# Editing a nanobody against ComGG

The target was competence protein ComGG from Lactococcus.

Target sequence: MFSMFLQFYLERQIDDARQLRSEKEQLTAELMVSVALKTDLKSQGQIHFDSGDLSYNLLTDSSASSKITDHSSDEKTYQFSIHLKDGANFQIKN

Starting nanobody, numbered sequentially rather than by an antibody scheme: QVQLQESGGGLVQAGGSLRLSCAASGRIFSNSIIGWFRKAPGKEREFVAAIRLSSGTTYYADSVKGRFAFSRDNAKNTVYLQMNSLKPEDTAVYYCVAIQPLGITATSIDLKDYWGQGTQVTVSS

Co-folded model of the target and the binder:
Amino acid sequence: MFSMFLQFYLERQIDDARQLRSEKEQLTAELMVSVALKTDLKSQGQIHFDSGDLSYNLLTDSSASSKITDHSSDEKTYQFSIHLKDGANFQIKN
Amino acid sequence: QVQLQESGGGLVQAGGSLRLSCAASGRIFSNSIIGWFRKAPGKEREFVAAIRLSSGTTYYADSVKGRFAFSRDNAKNTVYLQMNSLKPEDTAVYYCVAIQPLGITATSIDLKDYWGQGTQVTVSS
Repeated sequence: MFSMFLQFYLERQIDDARQLRSEKEQLTAELMVSVALKTDLKSQGQIHFDSGDLSYNLLTDSSASSKITDHSSDEKTYQFSIHLKDGANFQIKN
Repeated sequence: QVQLQESGGGLVQAGGSLRLSCAASGRIFSNSIIGWFRKAPGKEREFVAAIRLSSGTTYYADSVKGRFAFSRDNAKNTVYLQMNSLKPEDTAVYYCVAIQPLGITATSIDLKDYWGQGTQVTVSS
């Protein structure tokens, strides 16, 4: 369960200037993505956190202008959409 | 491009201490997060601690707060986790993770995560 970590992170925003609040929101989103990647992700789905919602879709790299020499299929890349409860939104590719 | 090597795990009596190390090879960006997660048998992976390198701000899970502390040696590209007052419940494989922003635009963030192989910590009663 991820709730204690994310709630602790959000509580520290009370002590921060407005600039630091934006940085903490980004940190929260980055951690949510890192956690999601250690689960068994499907081709798409949604994960609920105490801090907000994360949705994901598997991306395919094959349609890009891949004038590359090789290795286009070695790693999966996901698009994440994060909606924090405080209203902040992030789009993260990983 | 980035490789992480954990060390410092082992067997310790309850109440004892261990110091975990996470050494990074390769380039770590200043706005990266270095974190520790742990996995015990029969439990889900659990957040332990994290540091944002740019600000030096640290975050701890409630279960370890006051007992675990970060330090770092920038000259050696190494982050340490000092673990004091260890309990049997702290028994787990501890993983270091680096979360590295590769690009930030007005509408999106590209990230890459790097994980170590893990180091076993066993706390006997």

The structures and the effects of each edit were inferred from computer predictions, not measured.

## CDR2 and CDR3 against the target's helix and strand

In the opening round, scoring R52K suggested poorer binding than the starting design. Arg52, in the binder's CDR2, had formed a salt bridge with target Glu30, and with lysine the complex could not be placed reliably. Both side chains are positive, so arginine's longer reach or broader hydrogen-bonding group probably mattered.

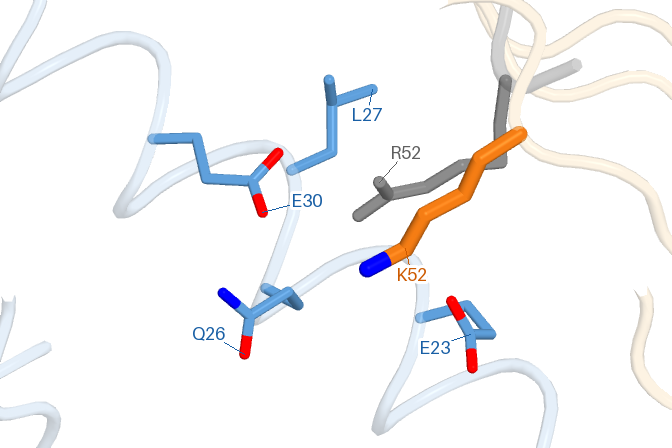
R52K near target Glu23, Gln26, Leu27 and Glu30, with the old side chain gray, the new one orange and target residues blue. Only one of the repeated predictions is pictured each time, with dashes for its possible hydrogen bonds; the discussion ignores those that don't recur across predictions.

Next came V97Y; relative to the starting design, predicted binding deteriorated. Val97, at the base of CDR3, had made no lasting target contact, and the variant had no dependable pose. Tyrosine may have crowded its neighbors, but the contacts did not explain the result.

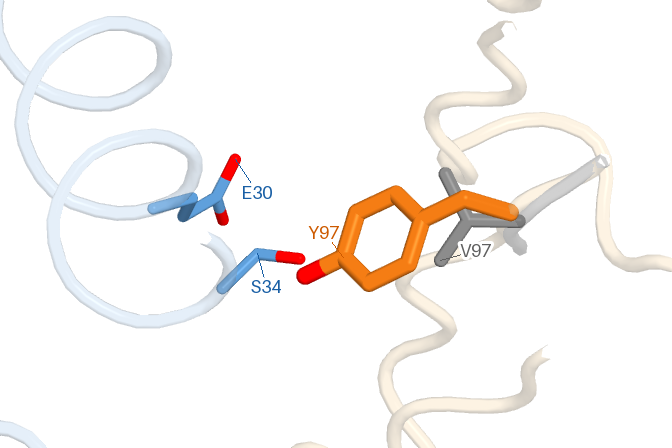
V97Y laid onto the earlier pose, with target Glu30 and Ser34.

Judged against the starting design, I109S diminished predicted binding. Ile109 in CDR3 had rested against target Gln26 and Ile92, while its backbone hydrogen-bonded to that of target strand residues Gln91 and Lys93. Serine left the pose uncertain. It offers the same backbone groups, so the likely loss was the fit of isoleucine's nonpolar side chain.

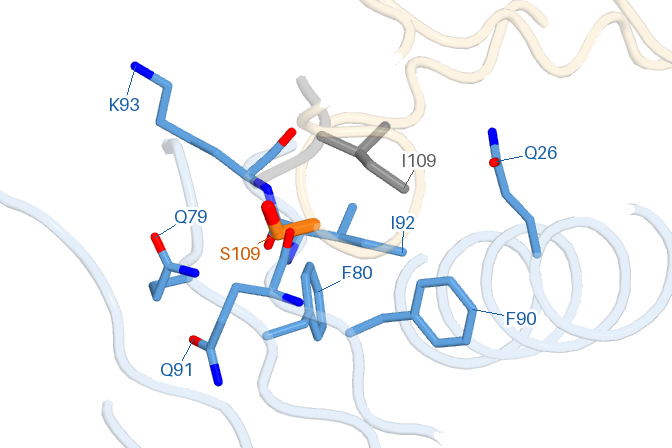
I109S laid onto the earlier pose, with target Gln26, Gln91, Ile92 and Lys93.

Scoring L111A suggested far better binding, and this became the best design so far. Leu111 in CDR3 had pressed against target Glu30, Ile92 and Asn94. Alanine gave up that packing, kept the backbone hydrogen bond to target Lys93 and added one to Asn94. The pose shifted, bringing binder Ala50 against target Leu31. Leucine's bulk may have kept the two surfaces from settling together.

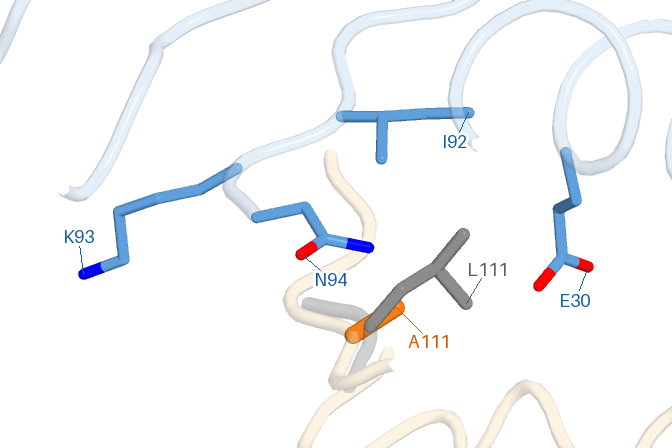
L111A with target Glu30, Ile92, Lys93 and Asn94.

The following round added S108L; relative to the L111A design, predicted binding deteriorated. Binder Ser108 had only grazed target Gln91. Leucine instead lay against target Glu30 and Leu31 in a different pose, with a backbone hydrogen bond to Ser34. The hydrophobic side chain may have favored a poorer arrangement along the helix, and the edit was dropped.

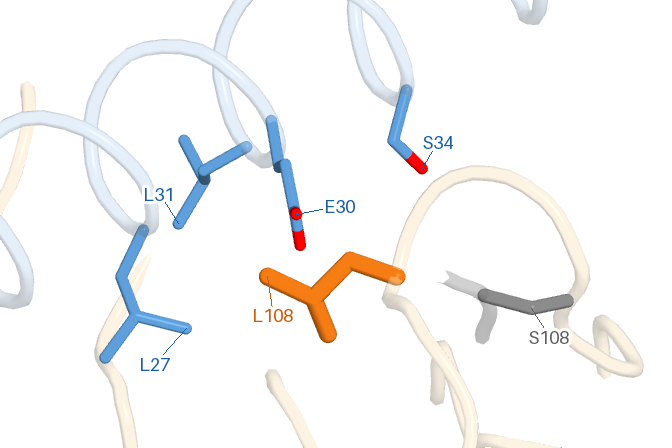
S108L with the old binder laid onto the new pose, beside target Leu27, Glu30, Leu31 and Ser34.

## The Leu27 patch and the CDR3 edge

Judged against the best design so far, A50V greatly diminished predicted binding. Ala50 in CDR2 had nestled against target Leu27 and Leu31, and valine yielded no reliable complex. Valine suits leucines chemically, so the likelier problem was a lack of room for two more carbons.

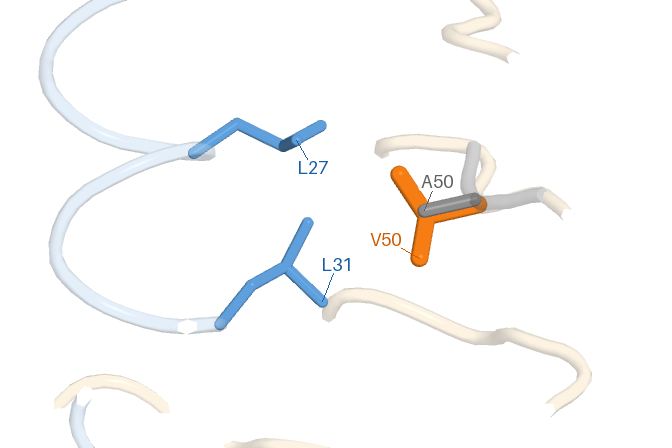
A50V laid onto the earlier pose, with target Leu27 and Leu31.

Scoring K112A suggested far poorer binding. Lys112 in CDR3 had formed a salt bridge with Glu75 in a target loop. Alanine has neither the charge nor the reach for that pairing, which may be why the binder's placement became uncertain.

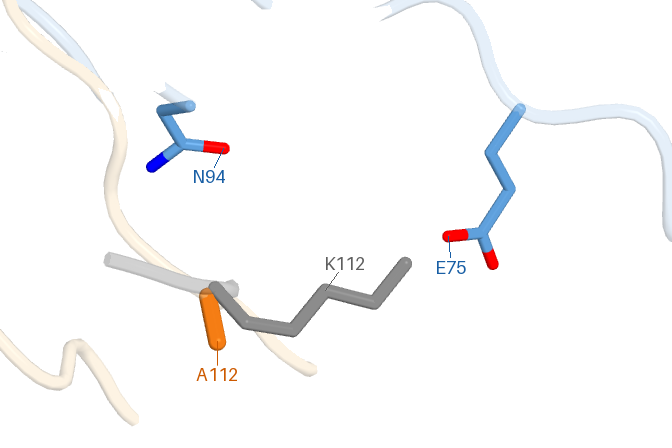
K112A laid onto the earlier pose, with target Glu75 and Asn94.

With I33Y, predicted binding deteriorated sharply relative to the best design so far. Ile33 in CDR1 had sat against target Leu27 and Glu30, and no convincing pose emerged with tyrosine. Its large, rigid ring probably did not fit so close to the helix.

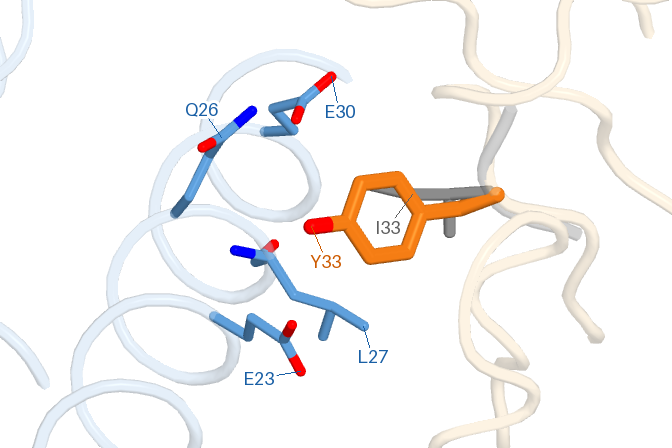
I33Y laid onto the earlier pose, with target Glu23, Gln26, Leu27 and Glu30.

Judged against the same design, A50R was predicted to bind far more weakly. Alanine's contact with target Leu27 and Leu31 again gave way to an unresolved pose. As with valine, size was the likely obstacle, perhaps compounded by placing a charge against nonpolar side chains.

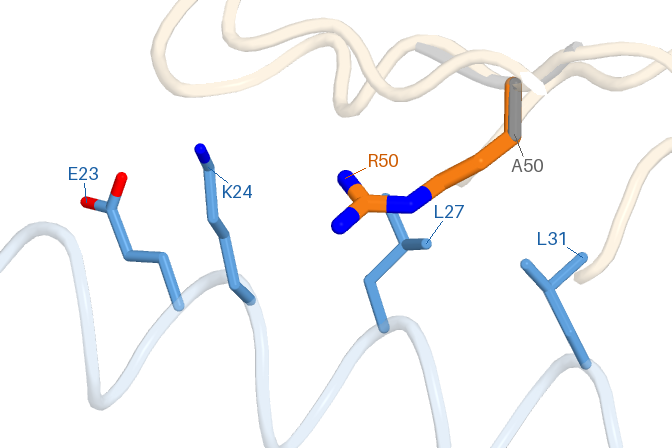
A50R laid onto the earlier pose, with target Glu23, Lys24, Leu27 and Leu31.

Scoring I109Q suggested far poorer binding. Binder Ile109 had still been seated against target Gln26 and Ile92, and the glutamine variant could not be positioned with confidence. Glutamine is much larger than serine, so bulk alone apparently could not stand in for isoleucine.

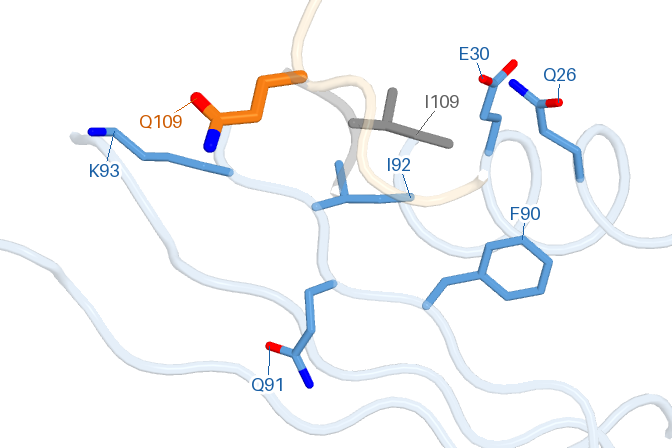
I109Q with target Gln26, Glu30, Gln91, Ile92 and Lys93.

Then came I109L; relative to the best design so far, predicted binding fell steeply. No trustworthy pose remained to show the former packing or backbone pairing. Leucine matches isoleucine in size and hydrophobicity but branches one carbon farther out. This position therefore seemed to depend on isoleucine's shape, or on its preference for an extended backbone. L111A remained the only edit carried forward.

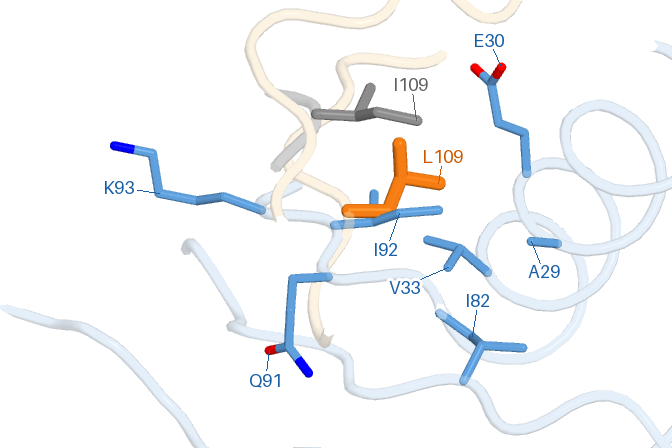
I109L laid onto the earlier pose, with target Glu30, Gln91, Ile92 and Lys93.

## Around the target's Glu23 and Glu30

Judged against the L111A design, T57N improved predicted binding and was kept. Thr57 in CDR2 had hydrogen-bonded to target Glu23. Asparagine retained that bond and also packed against the glutamate, as binder Arg52 now did too. The slightly longer side chain, ending in an amide that can donate to a carboxylate, may have let CDR2 fit more closely.

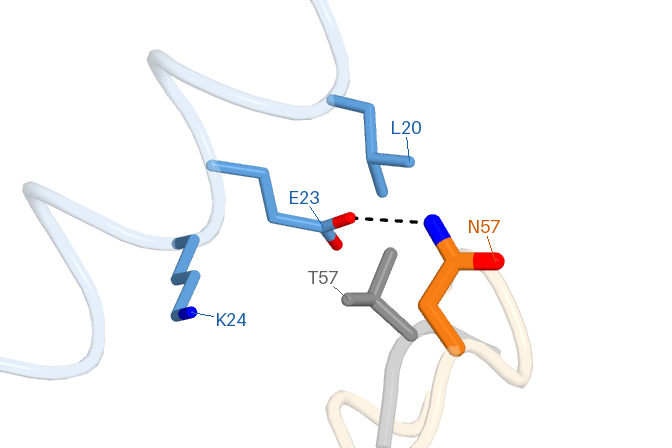
T57N with target Leu20, Glu23 and Lys24.

Scoring R52K again, now alongside L111A and T57N, suggested far poorer binding. Binder Arg52 had both leaned on target Glu23 and paired with Glu30, and lysine once more gave no reliable pose. In neither setting did a positive charge alone appear sufficient.

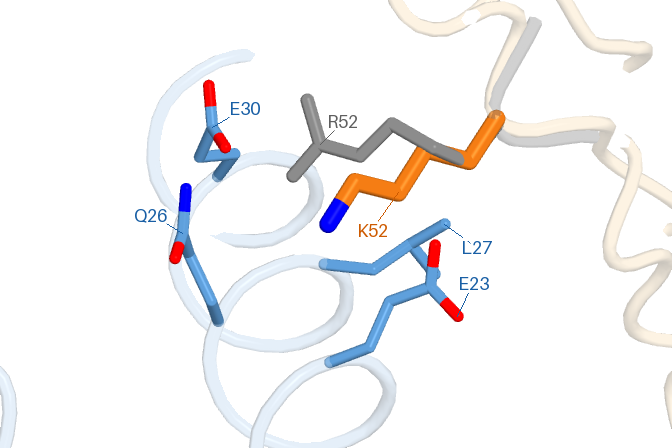
R52K laid onto the earlier pose, with target Glu23, Gln26, Leu27 and Glu30.

For I99H, predicted binding deteriorated greatly relative to the best design so far. Ile99 in CDR3 had lain against target Glu30 and Leu31, while histidine left the complex ill-defined. A flat, polar ring was plausibly a poor match for the leucine and the carbon stem of the glutamate.

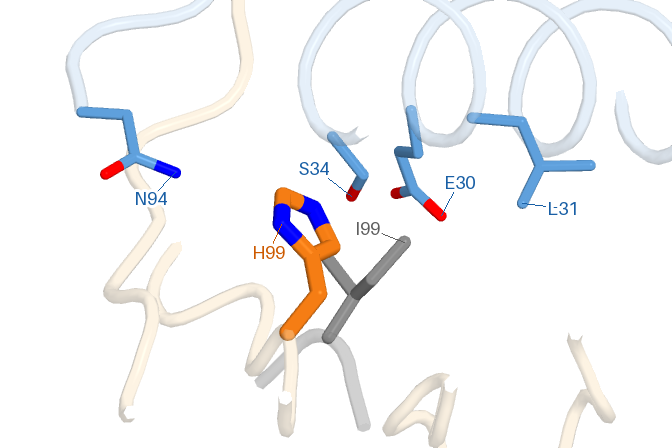
I99H with target Glu30, Leu31, Ser34 and Asn94.

## Polar side chains across the binder's loops

Judged against the best design so far, S108Q improved predicted binding, and it joined L111A and T57N. Where binder Ser108 had merely brushed target Gln91, glutamine packed against it and hydrogen-bonded to target Gln79. Together with the earlier leucine result, this suggested that extra length helped when it ended in a polar group.

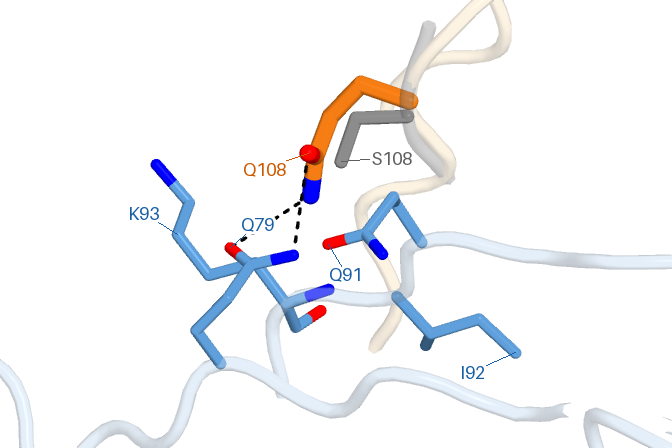
S108Q with target Gln79, Gln91, Ile92 and Lys93.

Scoring S32A suggested essentially unchanged binding, and the edit was not kept. Neither serine nor alanine at this CDR1 position made a consistent target contact, so the hydroxyl appeared to contribute little.

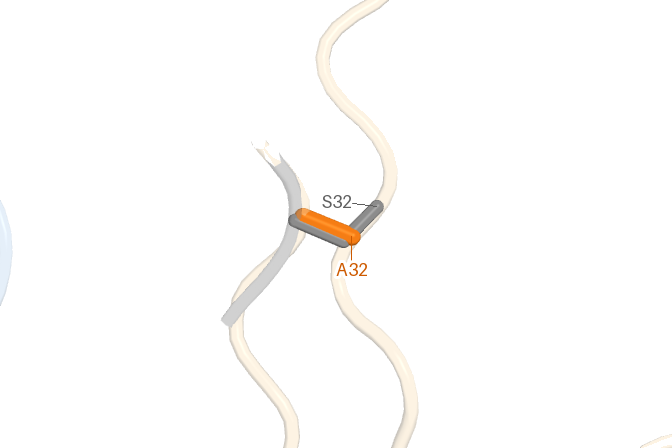
S32A, with no target residue close enough to be drawn.

Next was Y59D; relative to the best design so far, predicted binding deteriorated sharply. Tyr59 in CDR2 had covered target Glu23, Lys24 and Leu27 and hydrogen-bonded to Glu23. The aspartate variant had no credible pose. It probably suffered from losing the ring's broad surface, and perhaps from repulsion by Glu23.

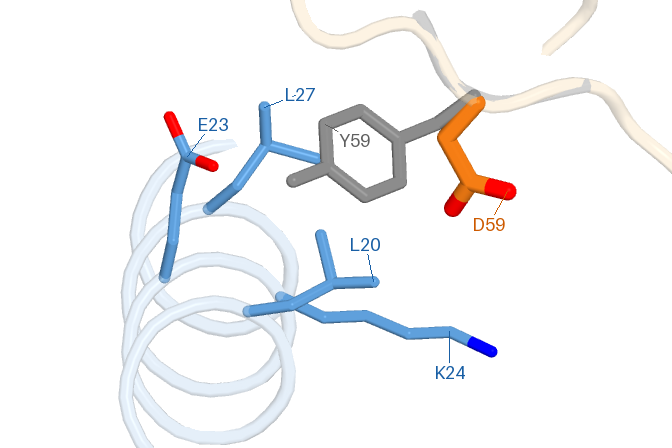
Y59D laid onto the earlier pose, with target Leu20, Glu23, Lys24 and Leu27.

Judged against the same design, S55A greatly diminished predicted binding. Ser55 in CDR2 had hydrogen-bonded to target Glu23, and with alanine the pose became doubtful. The same substitution had been neutral at binder position 32, which suggested that this hydroxyl mattered because it had a partner.

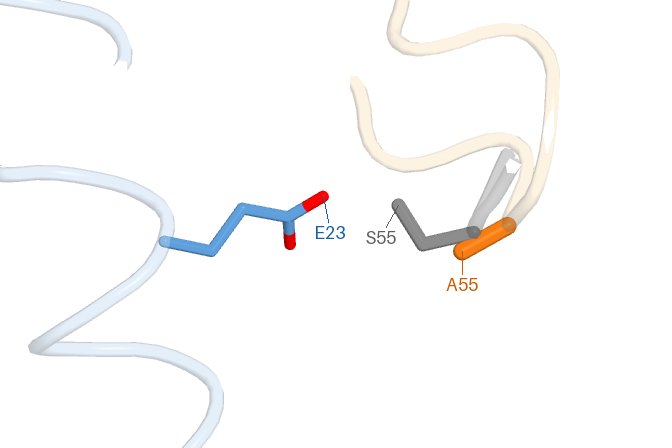
S55A laid onto the earlier pose, with target Glu23.

Scoring T107S suggested far poorer binding. Thr107 in CDR3 had made only glancing contact with target Gln91, yet the serine variant could not be placed reliably. That contact did not explain so large an effect, though threonine's branching may have supported the loop's shape.

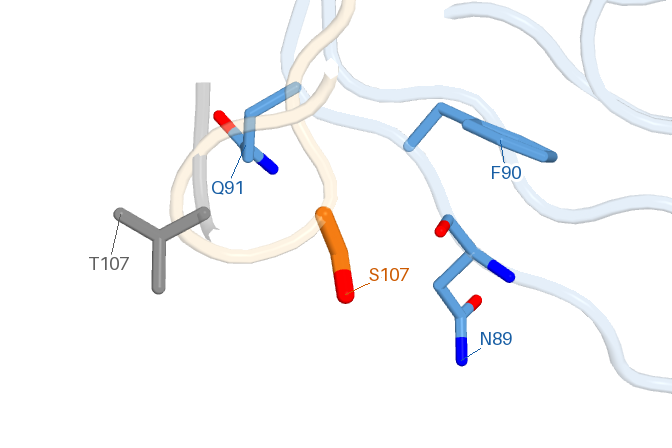
T107S laid onto the earlier pose, with target Asn89, Phe90 and Gln91.

## The whole interface

The best design overall carried L111A, T57N and S108Q. It had a confidently modelled interface and was predicted to bind far better than the starting nanobody.

Final sequence: QVQLQESGGGLVQAGGSLRLSCAASGRIFSNSIIGWFRKAPGKEREFVAAIRLSSGNTYYADSVKGRFAFSRDNAKNTVYLQMNSLKPEDTAVYYCVAIQPLGITATQIDAKDYWGQGTQVTVSS

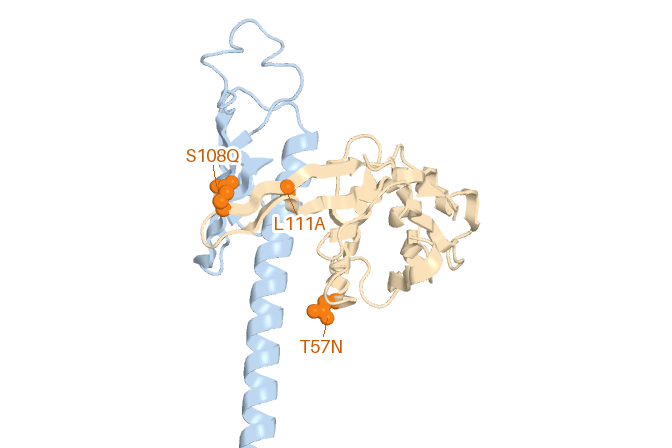
The final complex, with the target pale blue, the binder pale orange and the side chains changed by T57N, S108Q and L111A as orange spheres.

Along the target's helix, the predictions favored hydrogen-bond donors around Glu23, supplied by binder Ser55, Asn57 and Tyr59, and an arginine at binder position 52 to pair with target Glu30. Target Leu27 and Leu31 were best met by a closely fitted nonpolar surface made of binder Ile33, Ile99, the Tyr59 ring and a small Ala50. Binder Phe37, Arg45, Phe47, Asp110, Asp113 and Trp115 also contacted the target, but no edit tested them.

Along the target's strand, the predictions favored backbone pairing through CDR3, with isoleucine specifically at binder position 109, a small alanine at 111 and a long, polar glutamine at 108. They also favored keeping binder Thr107 and Lys112, although the lysine's earlier salt bridge was not among the final contacts.

The changes to avoid, by these predictions, were extra bulk at binder positions 33, 50, 97 and 111, leucine at 108, polar replacements at 99 or 109, and the loss of donors facing target Glu23. Even swaps as mild as R52K, I109L and T107S were disfavored, so this target appeared to ask for the shape of each side chain as much as for its chemical class.